Target, ribonuclease P protein component from Chloroflexota: MRGEQYLTKNKQYEAVYHNGNYQAGKELVFRILPNGLDFSRCGIVVSRNVGKAVVRNKVKRRVREILGKITLHPGFDIVVIARASAAEAKYSEIKKTAEDILLRAGLLAGEYEGSSSKTD

Starting nanobody, numbered sequentially along the chain like the target: EVQLQASGGGLVQPGGSLRLSCAASGITYIIHLMSWYRQAPGKQREVVATIDDNGRTDYQDSVEGRFTISRDMAKNTVYLQMNSLKPEDTAVYFCNALFIDRRFSEYWGQGTQVTVSS

Co-folded model of the target and the binder:
Amino acid sequence: MRGEQYLTKNKQYEAVYHNGNYQAGKELVFRILPNGLDFSRCGIVVSRNVGKAVVRNKVKRRVREILGKITLHPGFDIVVIARASAAEAKYSEIKKTAEDILLRAGLLAGEYEGSSSKTD
Amino acid sequence: EVQLQASGGGLVQPGGSLRLSCAASGITYIIHLMSWYRQAPGKQREVVATIDDNGRTDYQDSVEGRFTISRDMAKNTVYLQMNSLKPEDTAVYFCNALFIDRRFSEYWGQGTQVTVSS
């Protein structure tokens, strides 16, 4: 199993913002860009419309938690934008939206098969 | 100030067509993503179709092949052509614009009612 990595540099985010493909859901919008690497990286951005910093930080933490439990196919830089509705949504609703988007985009690796065993 | 005005809804029989329009005013930035959403009574608002700044489109499975999103860059307007309408398409339809100006900003238009009934 491959753990996700994070976008950490402004240039990485800007490349995704300018060239990535959008996939939109109720609570989240993803922008996805092939990166040519053997791993994927995620960045989480919370829309201004979500609220003040305390609310935005809580939403960001929740989204990070959800994404940390999802196994992604390698080779993509991904920016996940949390929308205002994410502040009101249940954890399970945000998780389903993320999974649906990733499945539709072809990024959702199953609990991989061919894995030798895998533990958390 | 960005404002989005949606129009074009109405009452139509099953199998009919409608064309929704969403005109944006107050635009000082490139609109990166424009979308149509809908909300049926008692249900949550859901994305129907999106079009990005490169012209790439995406559709909810239930409308693909029946609905077409397009935009007129000169008029700052996005359209949703809805064909082969079904009673399940009955909802208030909302347009949405997403900008990147250093941060993400999001704007919603007023809804326009679409009712599909025999």

All structures and binding changes described here come from computational prediction, and none was measured in the lab.

## Candidate 1: three positions at once

The nanobody changes from L to M at position 33, F to V at position 104 and E to D at position 106, and it ranks lower. In the baseline, the best design so far, L33 rests against target Y22, F104 against target Y17, V45 and I81, and E106 forms a salt bridge with target R83. The candidate has no reliable pose. Losing the aromatic ring may hurt, but the effects cannot be separated, and the starting design stays.

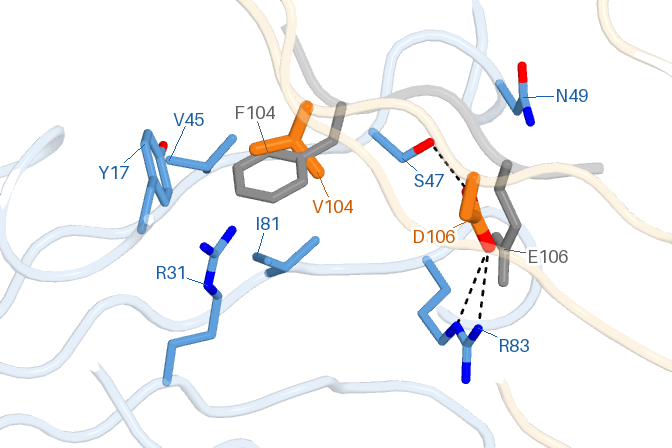
F to V at position 104 and E to D at position 106 near target Y17, V45, I81 and R83, with old side chains gray, new ones orange and target residues blue. In every panel, a dashed line is a polar contact in that particular model; the text goes by what most predictions agree on, which may be fewer bonds.

## Candidate 2: positions 33, 100 and 105

With L to V at position 33, I to L at position 100 and S to N at position 105, predicted binding is essentially unchanged. The pose shifts: V33 touches target A24 as well as Y22, and L100 leaves target Y17 for Y22 and V29. N105 gives up serine's hydrogen bond to target R48 and only grazes N49. Gains and losses seem to cancel, and nothing is kept.

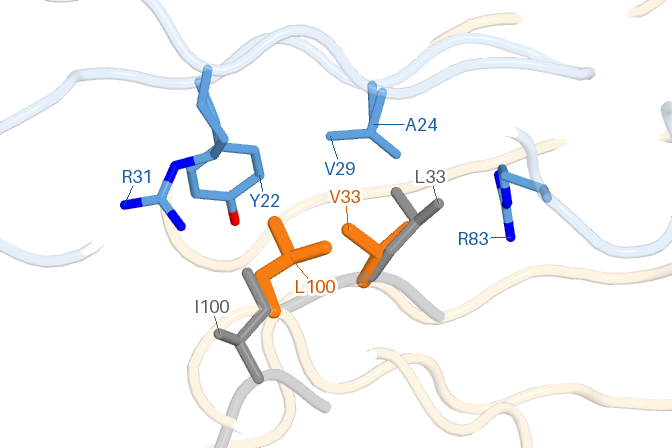
I to L at position 100 and L to V at position 33 near target Y22, A24 and V29, with the old binder laid onto the new pose.

## Candidate 3: the start of CDR3

L to N at position 98 is disfavored by the calculation and leaves no dependable pose. The leucine only brushes target Y22, V29 and I81, so its contacts explain little. A polar amide may be a poor neighbor for these largely nonpolar groups, or leucine may support the loop.

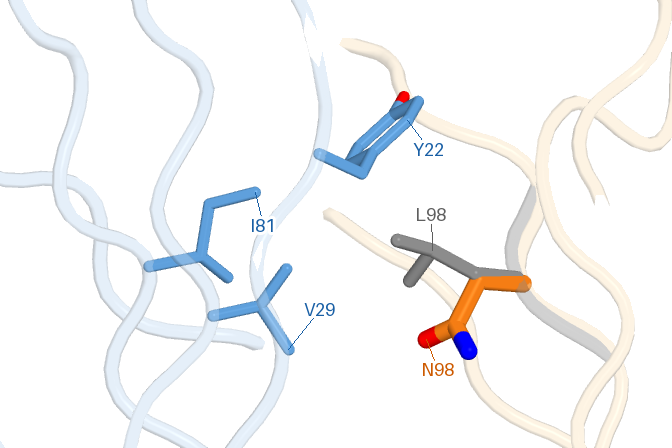
L to N at position 98, overlaid on the earlier pose beside target Y22, V29 and I81.

## Candidate 4: the ring at position 104

F to W at position 104 raises predicted affinity. Tryptophan keeps phenylalanine's packing against target Y17, V45 and I81 and adds a hydrogen bond to Y17, while backbone hydrogen bonds now link it to target S47 and R48. An indole offers both a broad nonpolar face and an NH donor, which plausibly suits a greasy patch bordered by tyrosine. This becomes the baseline.

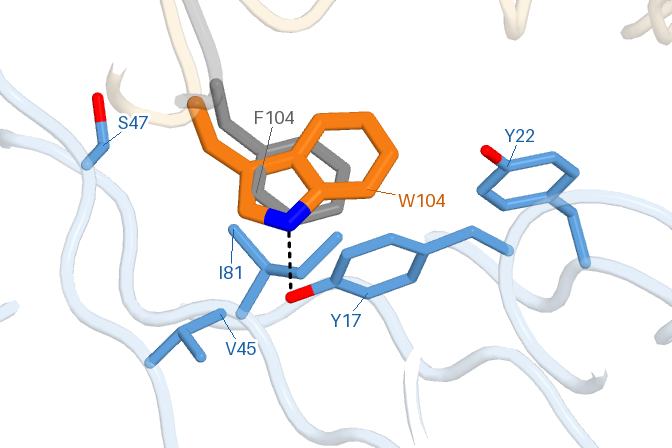
F to W at position 104 among target Y17, V45, S47 and I81.

## Candidate 5: two aspartates

Combining D to G at position 53 with D to N at position 101 sharply reduces predicted binding. In the baseline, D53 pairs with target R31 and D101 with target R48. Both negative charges disappear, and no convincing pose remains. Lost charge complementarity is a likely cause, though either substitution could be responsible.

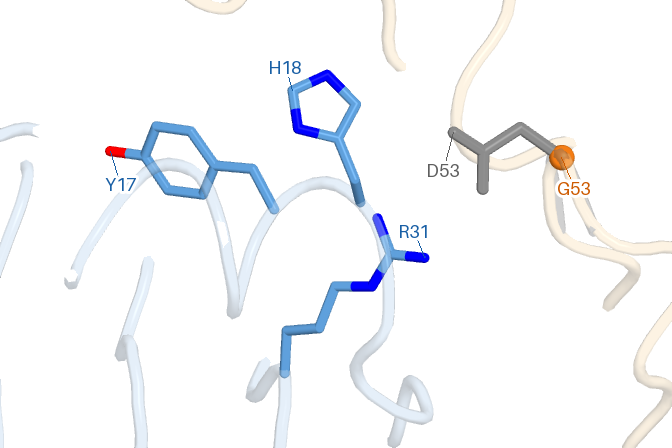
D to G at position 53, overlaid on the earlier pose near target Y17, H18 and R31.

## Candidate 6: a charge at position 105

The candidate with S to E at position 105 ranks about level with the baseline. Serine's hydrogen bond to target R48 becomes a salt bridge with added packing, while binder Y59 loses a backbone hydrogen bond to target R104. An attractive charge pair brings no net gain here, and the baseline stands.

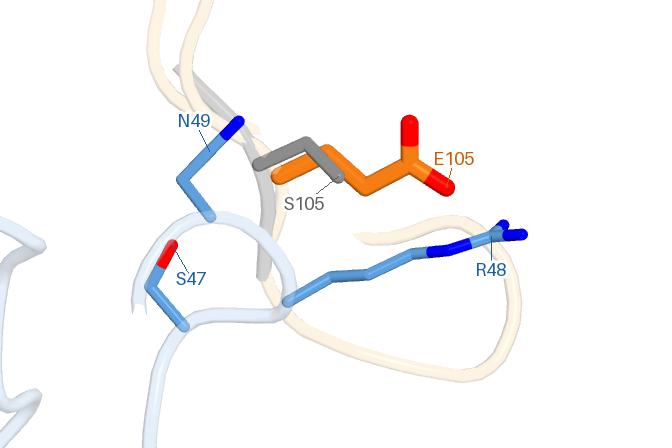
S to E at position 105 beside target S47, R48 and N49.

## Candidate 7: CDR1 and CDR2 together

H to D at position 32, D to S at position 52 and R to N at position 56 together rank far lower. Binder H32 and D52 had both leaned on target Y22, and R56 had hydrogen bonded to target N21 and the backbone of N19 and G20. Shorter side chains may fail to reach this stretch, but with no trustworthy pose the blame cannot be assigned.

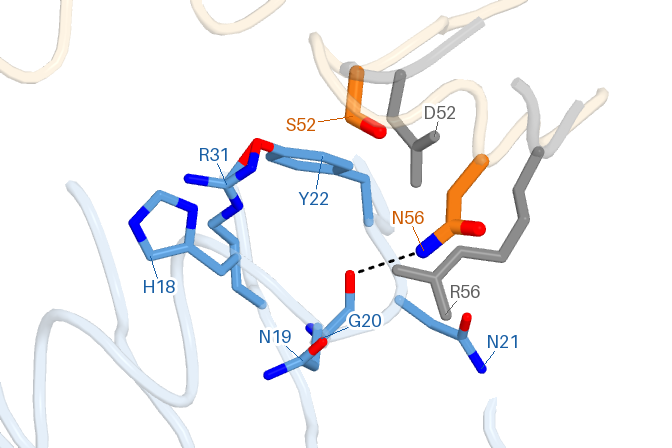
R to N at position 56 and D to S at position 52 near target N19, G20, N21 and Y22.

## Candidate 8: an aromatic in CDR2

On its own, D to Y at position 52 underperforms badly in silico. The aspartate sits against target Y22, and the prediction finds no settled pose for its replacement. Tyrosine may be too bulky, or the acid may be needed. The second reading would also fit the serine in candidate 7.

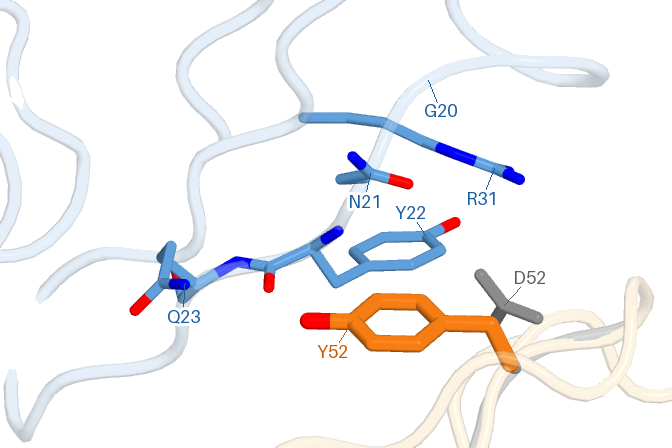
D to Y at position 52, overlaid on the earlier pose near target N21, Y22 and R31.

## Candidate 9: positions 52 and 105

Predicted affinity is much lower when D to Y at position 52 is paired with S to N at position 105. The baseline contacts at stake are with target Y22 and R48, respectively, and again the pose is uncertain. The tyrosine alone produced a large drop, and asparagine does not rescue it.

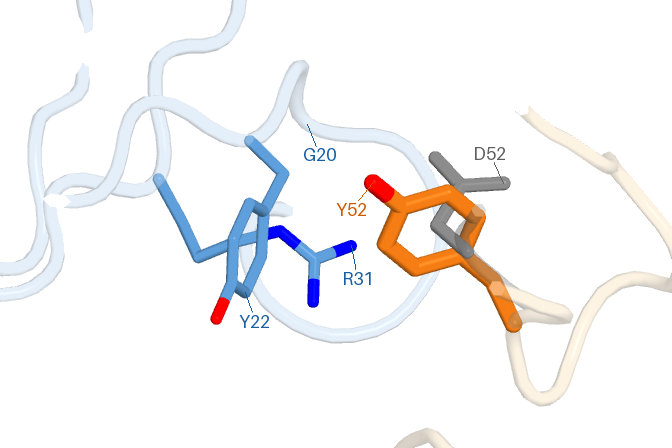
D to Y at position 52 with target G20, Y22 and R31.

## Candidate 10: positions 32 and 100

A candidate carrying H to D at position 32 and I to Y at position 100 outperforms the baseline in silico. D32 only skims target Y22 and R31, where histidine had packed against Y22. Y100 retains isoleucine's contact with target Y17, and binder W104 now also packs against target S47.

Aromatic contact with Y17 could help, as could an acid near R31, but neither substitution is isolated. Binder D53 loses its salt bridge to R31, so that pair appears dispensable. Both substitutions join the baseline.

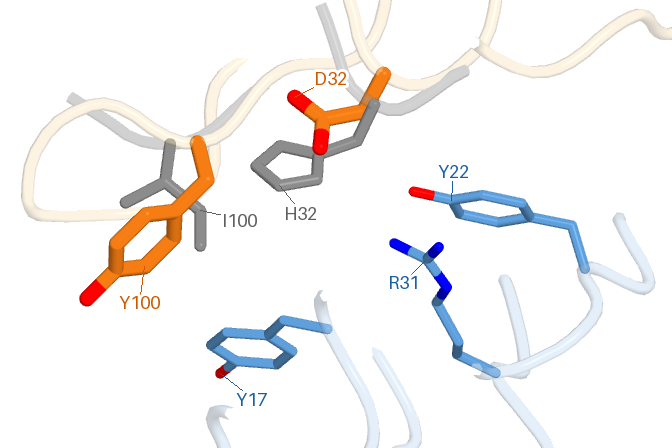
H to D at position 32 and I to Y at position 100 near target Y17, Y22 and R31.

## Candidate 11: the arginine in CDR2

The calculation disfavors R to H at position 56. Arginine hydrogen bonds to target N21 and the backbone of G20, whereas histidine makes no lasting contact. Those bonds apparently outweigh any repulsion from nearby target R31. Reach may be what matters, since the asparagine in candidate 7 is also short.

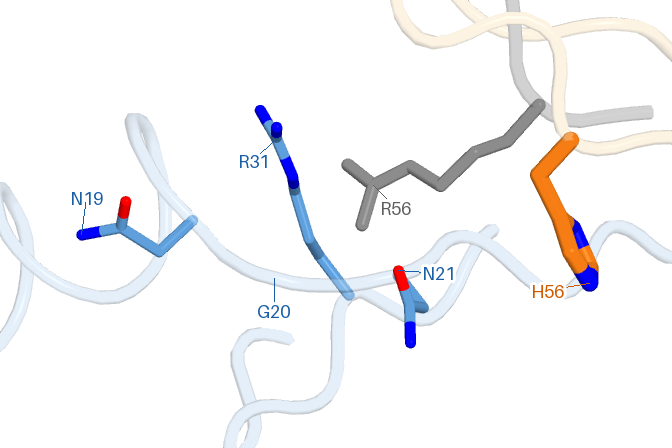
R to H at position 56 near target G20, N21 and R31.

## Candidate 12: positions 33 and 104

Predicted binding falls steeply with L to I at position 33 and W to G at position 104, and no credible pose emerges. Isoleucine is a modest change beside target Y22. Glycine removes the whole ring that lay against target Y17, V45, S47 and I81, making it the likelier cause.

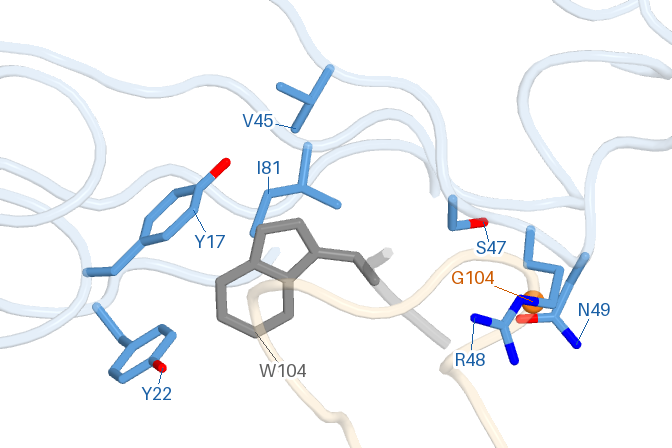
W to G at position 104, overlaid on the earlier pose among target Y17, V45, S47 and I81.

## Candidate 13: positions 33 and 103

L to Y at position 33 plus R to I at position 103 ranks far below the baseline. Binder L33 had packed against target Y22, and R103 against target R48 despite their matching charges. A tyrosine could crowd Y22, but the pose is too uncertain to show this or to separate the substitutions.

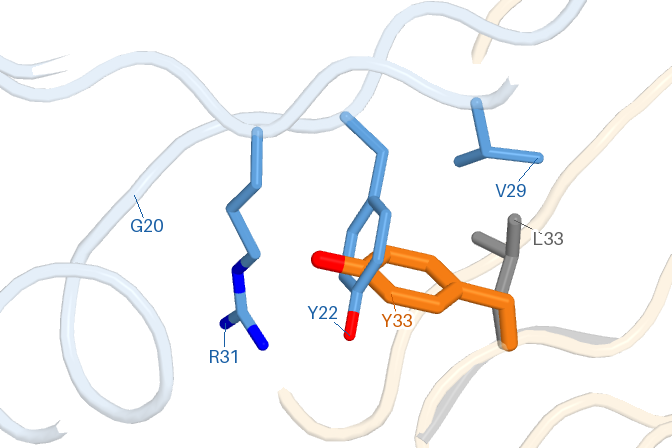
L to Y at position 33, overlaid on the earlier pose near target Y22, V29 and R31.

## Candidate 14: positions 58 and 103

The pairing of D to P at position 58 and R to K at position 103 is strongly disfavored by the calculation, with no well-defined pose. Proline cannot form aspartate's salt bridge to target R104 and may distort the binder's backbone. Lysine keeps a positive charge at a position next to target R48. Their separate costs are unknown.

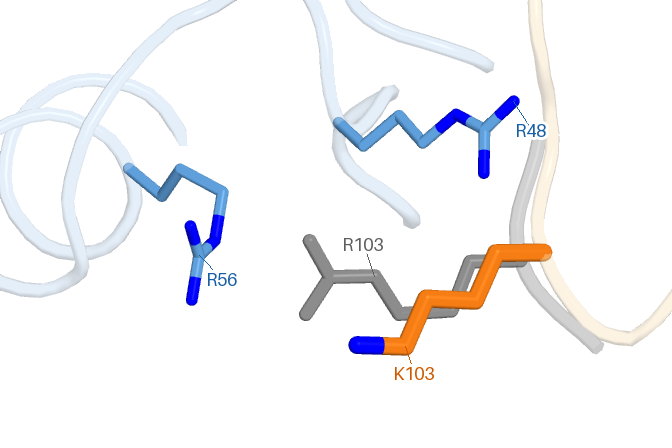
R to K at position 103 beside target R48.

## Candidate 15: positions 32, 101 and 104

With D to H at position 32, D to E at position 101 and W to F at position 104, predicted affinity is far lower. H32 regains its packing against target Y22, and binder D53 its salt bridge to target R31. However, E101 loses the backbone hydrogen bond that D101 made with target R48, and F104 cannot hydrogen bond to target Y17. The CDR3 losses may outweigh the restored contacts.

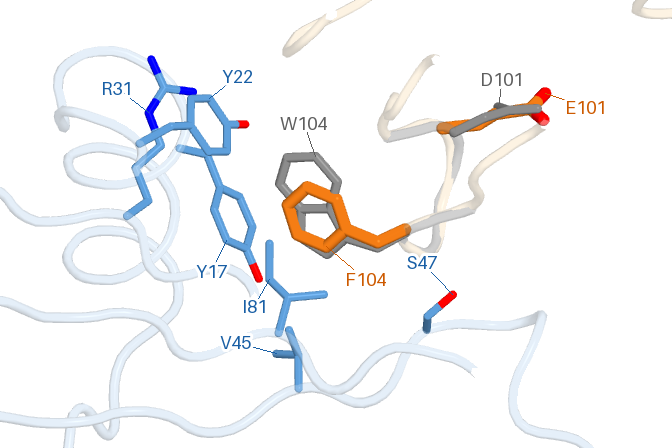
W to F at position 104 and D to E at position 101 near target Y17, V45, S47 and I81.

## Candidate 16: charges along CDR3

R to I at position 103, S to E at position 105 and E to D at position 106 together improve predicted binding. I103 packs against target R48 without arginine's repelling charge, and E105 forms a salt bridge with the same residue. D106 preserves the salt bridge to target R83 and the backbone hydrogen bond to N49. In the binder's framework, Y37 gains a hydrogen bond to the backbone of target G25, and W108 settles against R83.

A more negative loop plausibly suits these arginines, although E105 alone made no difference earlier. I103 and D106 each appeared in a lower-ranking combination, so their partners evidently matter. All three are carried forward.

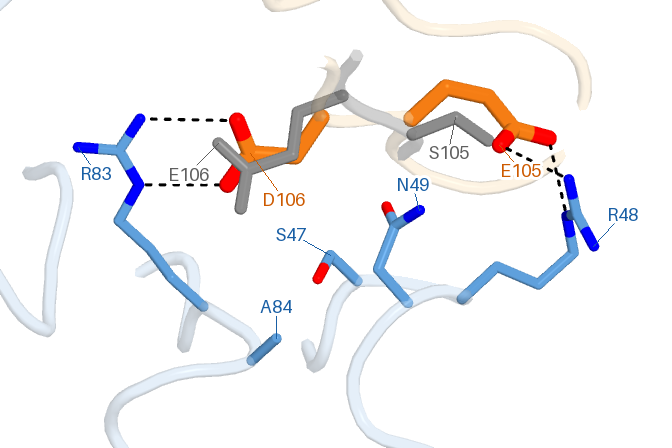
E to D at position 106 and S to E at position 105 beside target R48, N49 and R83.

## Candidate 17: the ring revisited

W to F at position 104, alone this time, ranks far lower. Phenylalanine still packs against target Y17, V45, S47 and I81 and keeps the backbone bond to R48. The hydrogen bond to Y17 vanishes, as does one between binder Q44 and target K26. Together with candidate 4, this suggests that the indole's NH, and perhaps its size, matters beyond simply occupying the patch. Tryptophan stays.

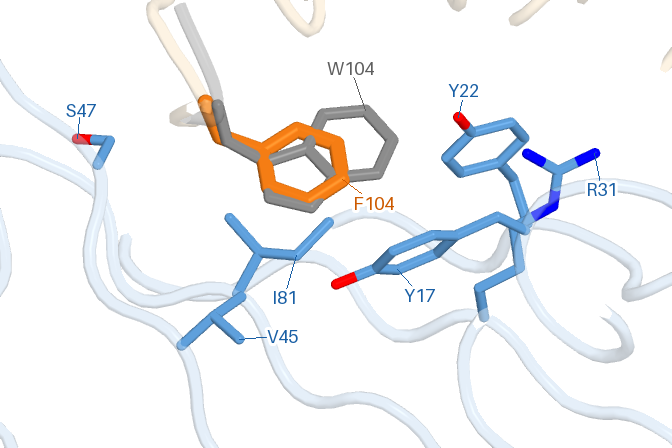
W to F at position 104 among target Y17, V45, S47 and I81.

## What the predictions favor

The best design is candidate 16, which ranks far above the start and has a confidently predicted interface. Its new residues are D32, Y100, I103, W104, E105 and D106.

Final sequence: EVQLQASGGGLVQPGGSLRLSCAASGITYIIDLMSWYRQAPGKQREVVATIDDNGRTDYQDSVEGRFTISRDMAKNTVYLQMNSLKPEDTAVYFCNALFYDRIWEDYWGQGTQVTVSS

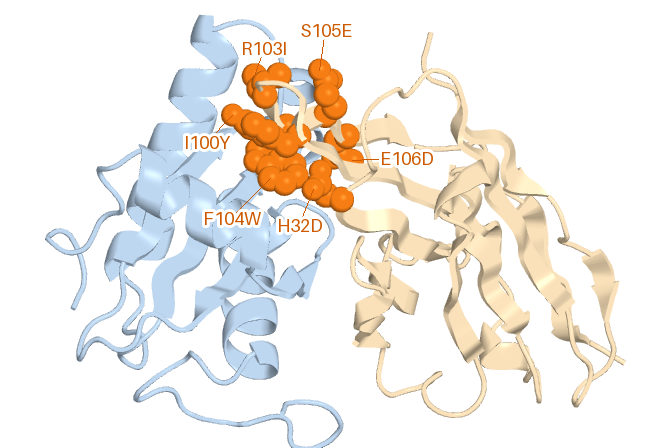
The final complex, with the target pale blue, the binder pale orange and side chains that differ from the start as orange spheres.

The clearest preference is for tryptophan at binder position 104, covering target Y17, V45, S47 and I81 and hydrogen bonding to Y17. Around it, the predictions favor a nonpolar L98 against target V29 and, as part of a pair with D32, Y100 against Y17.

The target's arginines are largely met by acids: binder E105 pairs with R48, D106 with R83, and D58 and D61 with R104. A neutral I103 beside R48 fits this pattern, though these positions were mostly changed in groups and D61 never was. Near target G20, N21 and Y22, the calculation favors keeping binder D52 and the long hydrogen bond donor R56, while a modest aliphatic residue such as L33 appears to suffice against Y22.

The substitutions to avoid are a smaller side chain at binder position 104, asparagine at 98, tyrosine at 52 and histidine at 56. Removing the acids at 53 and 101 together is also disfavored, yet adding a salt bridge does not by itself guarantee higher predicted affinity.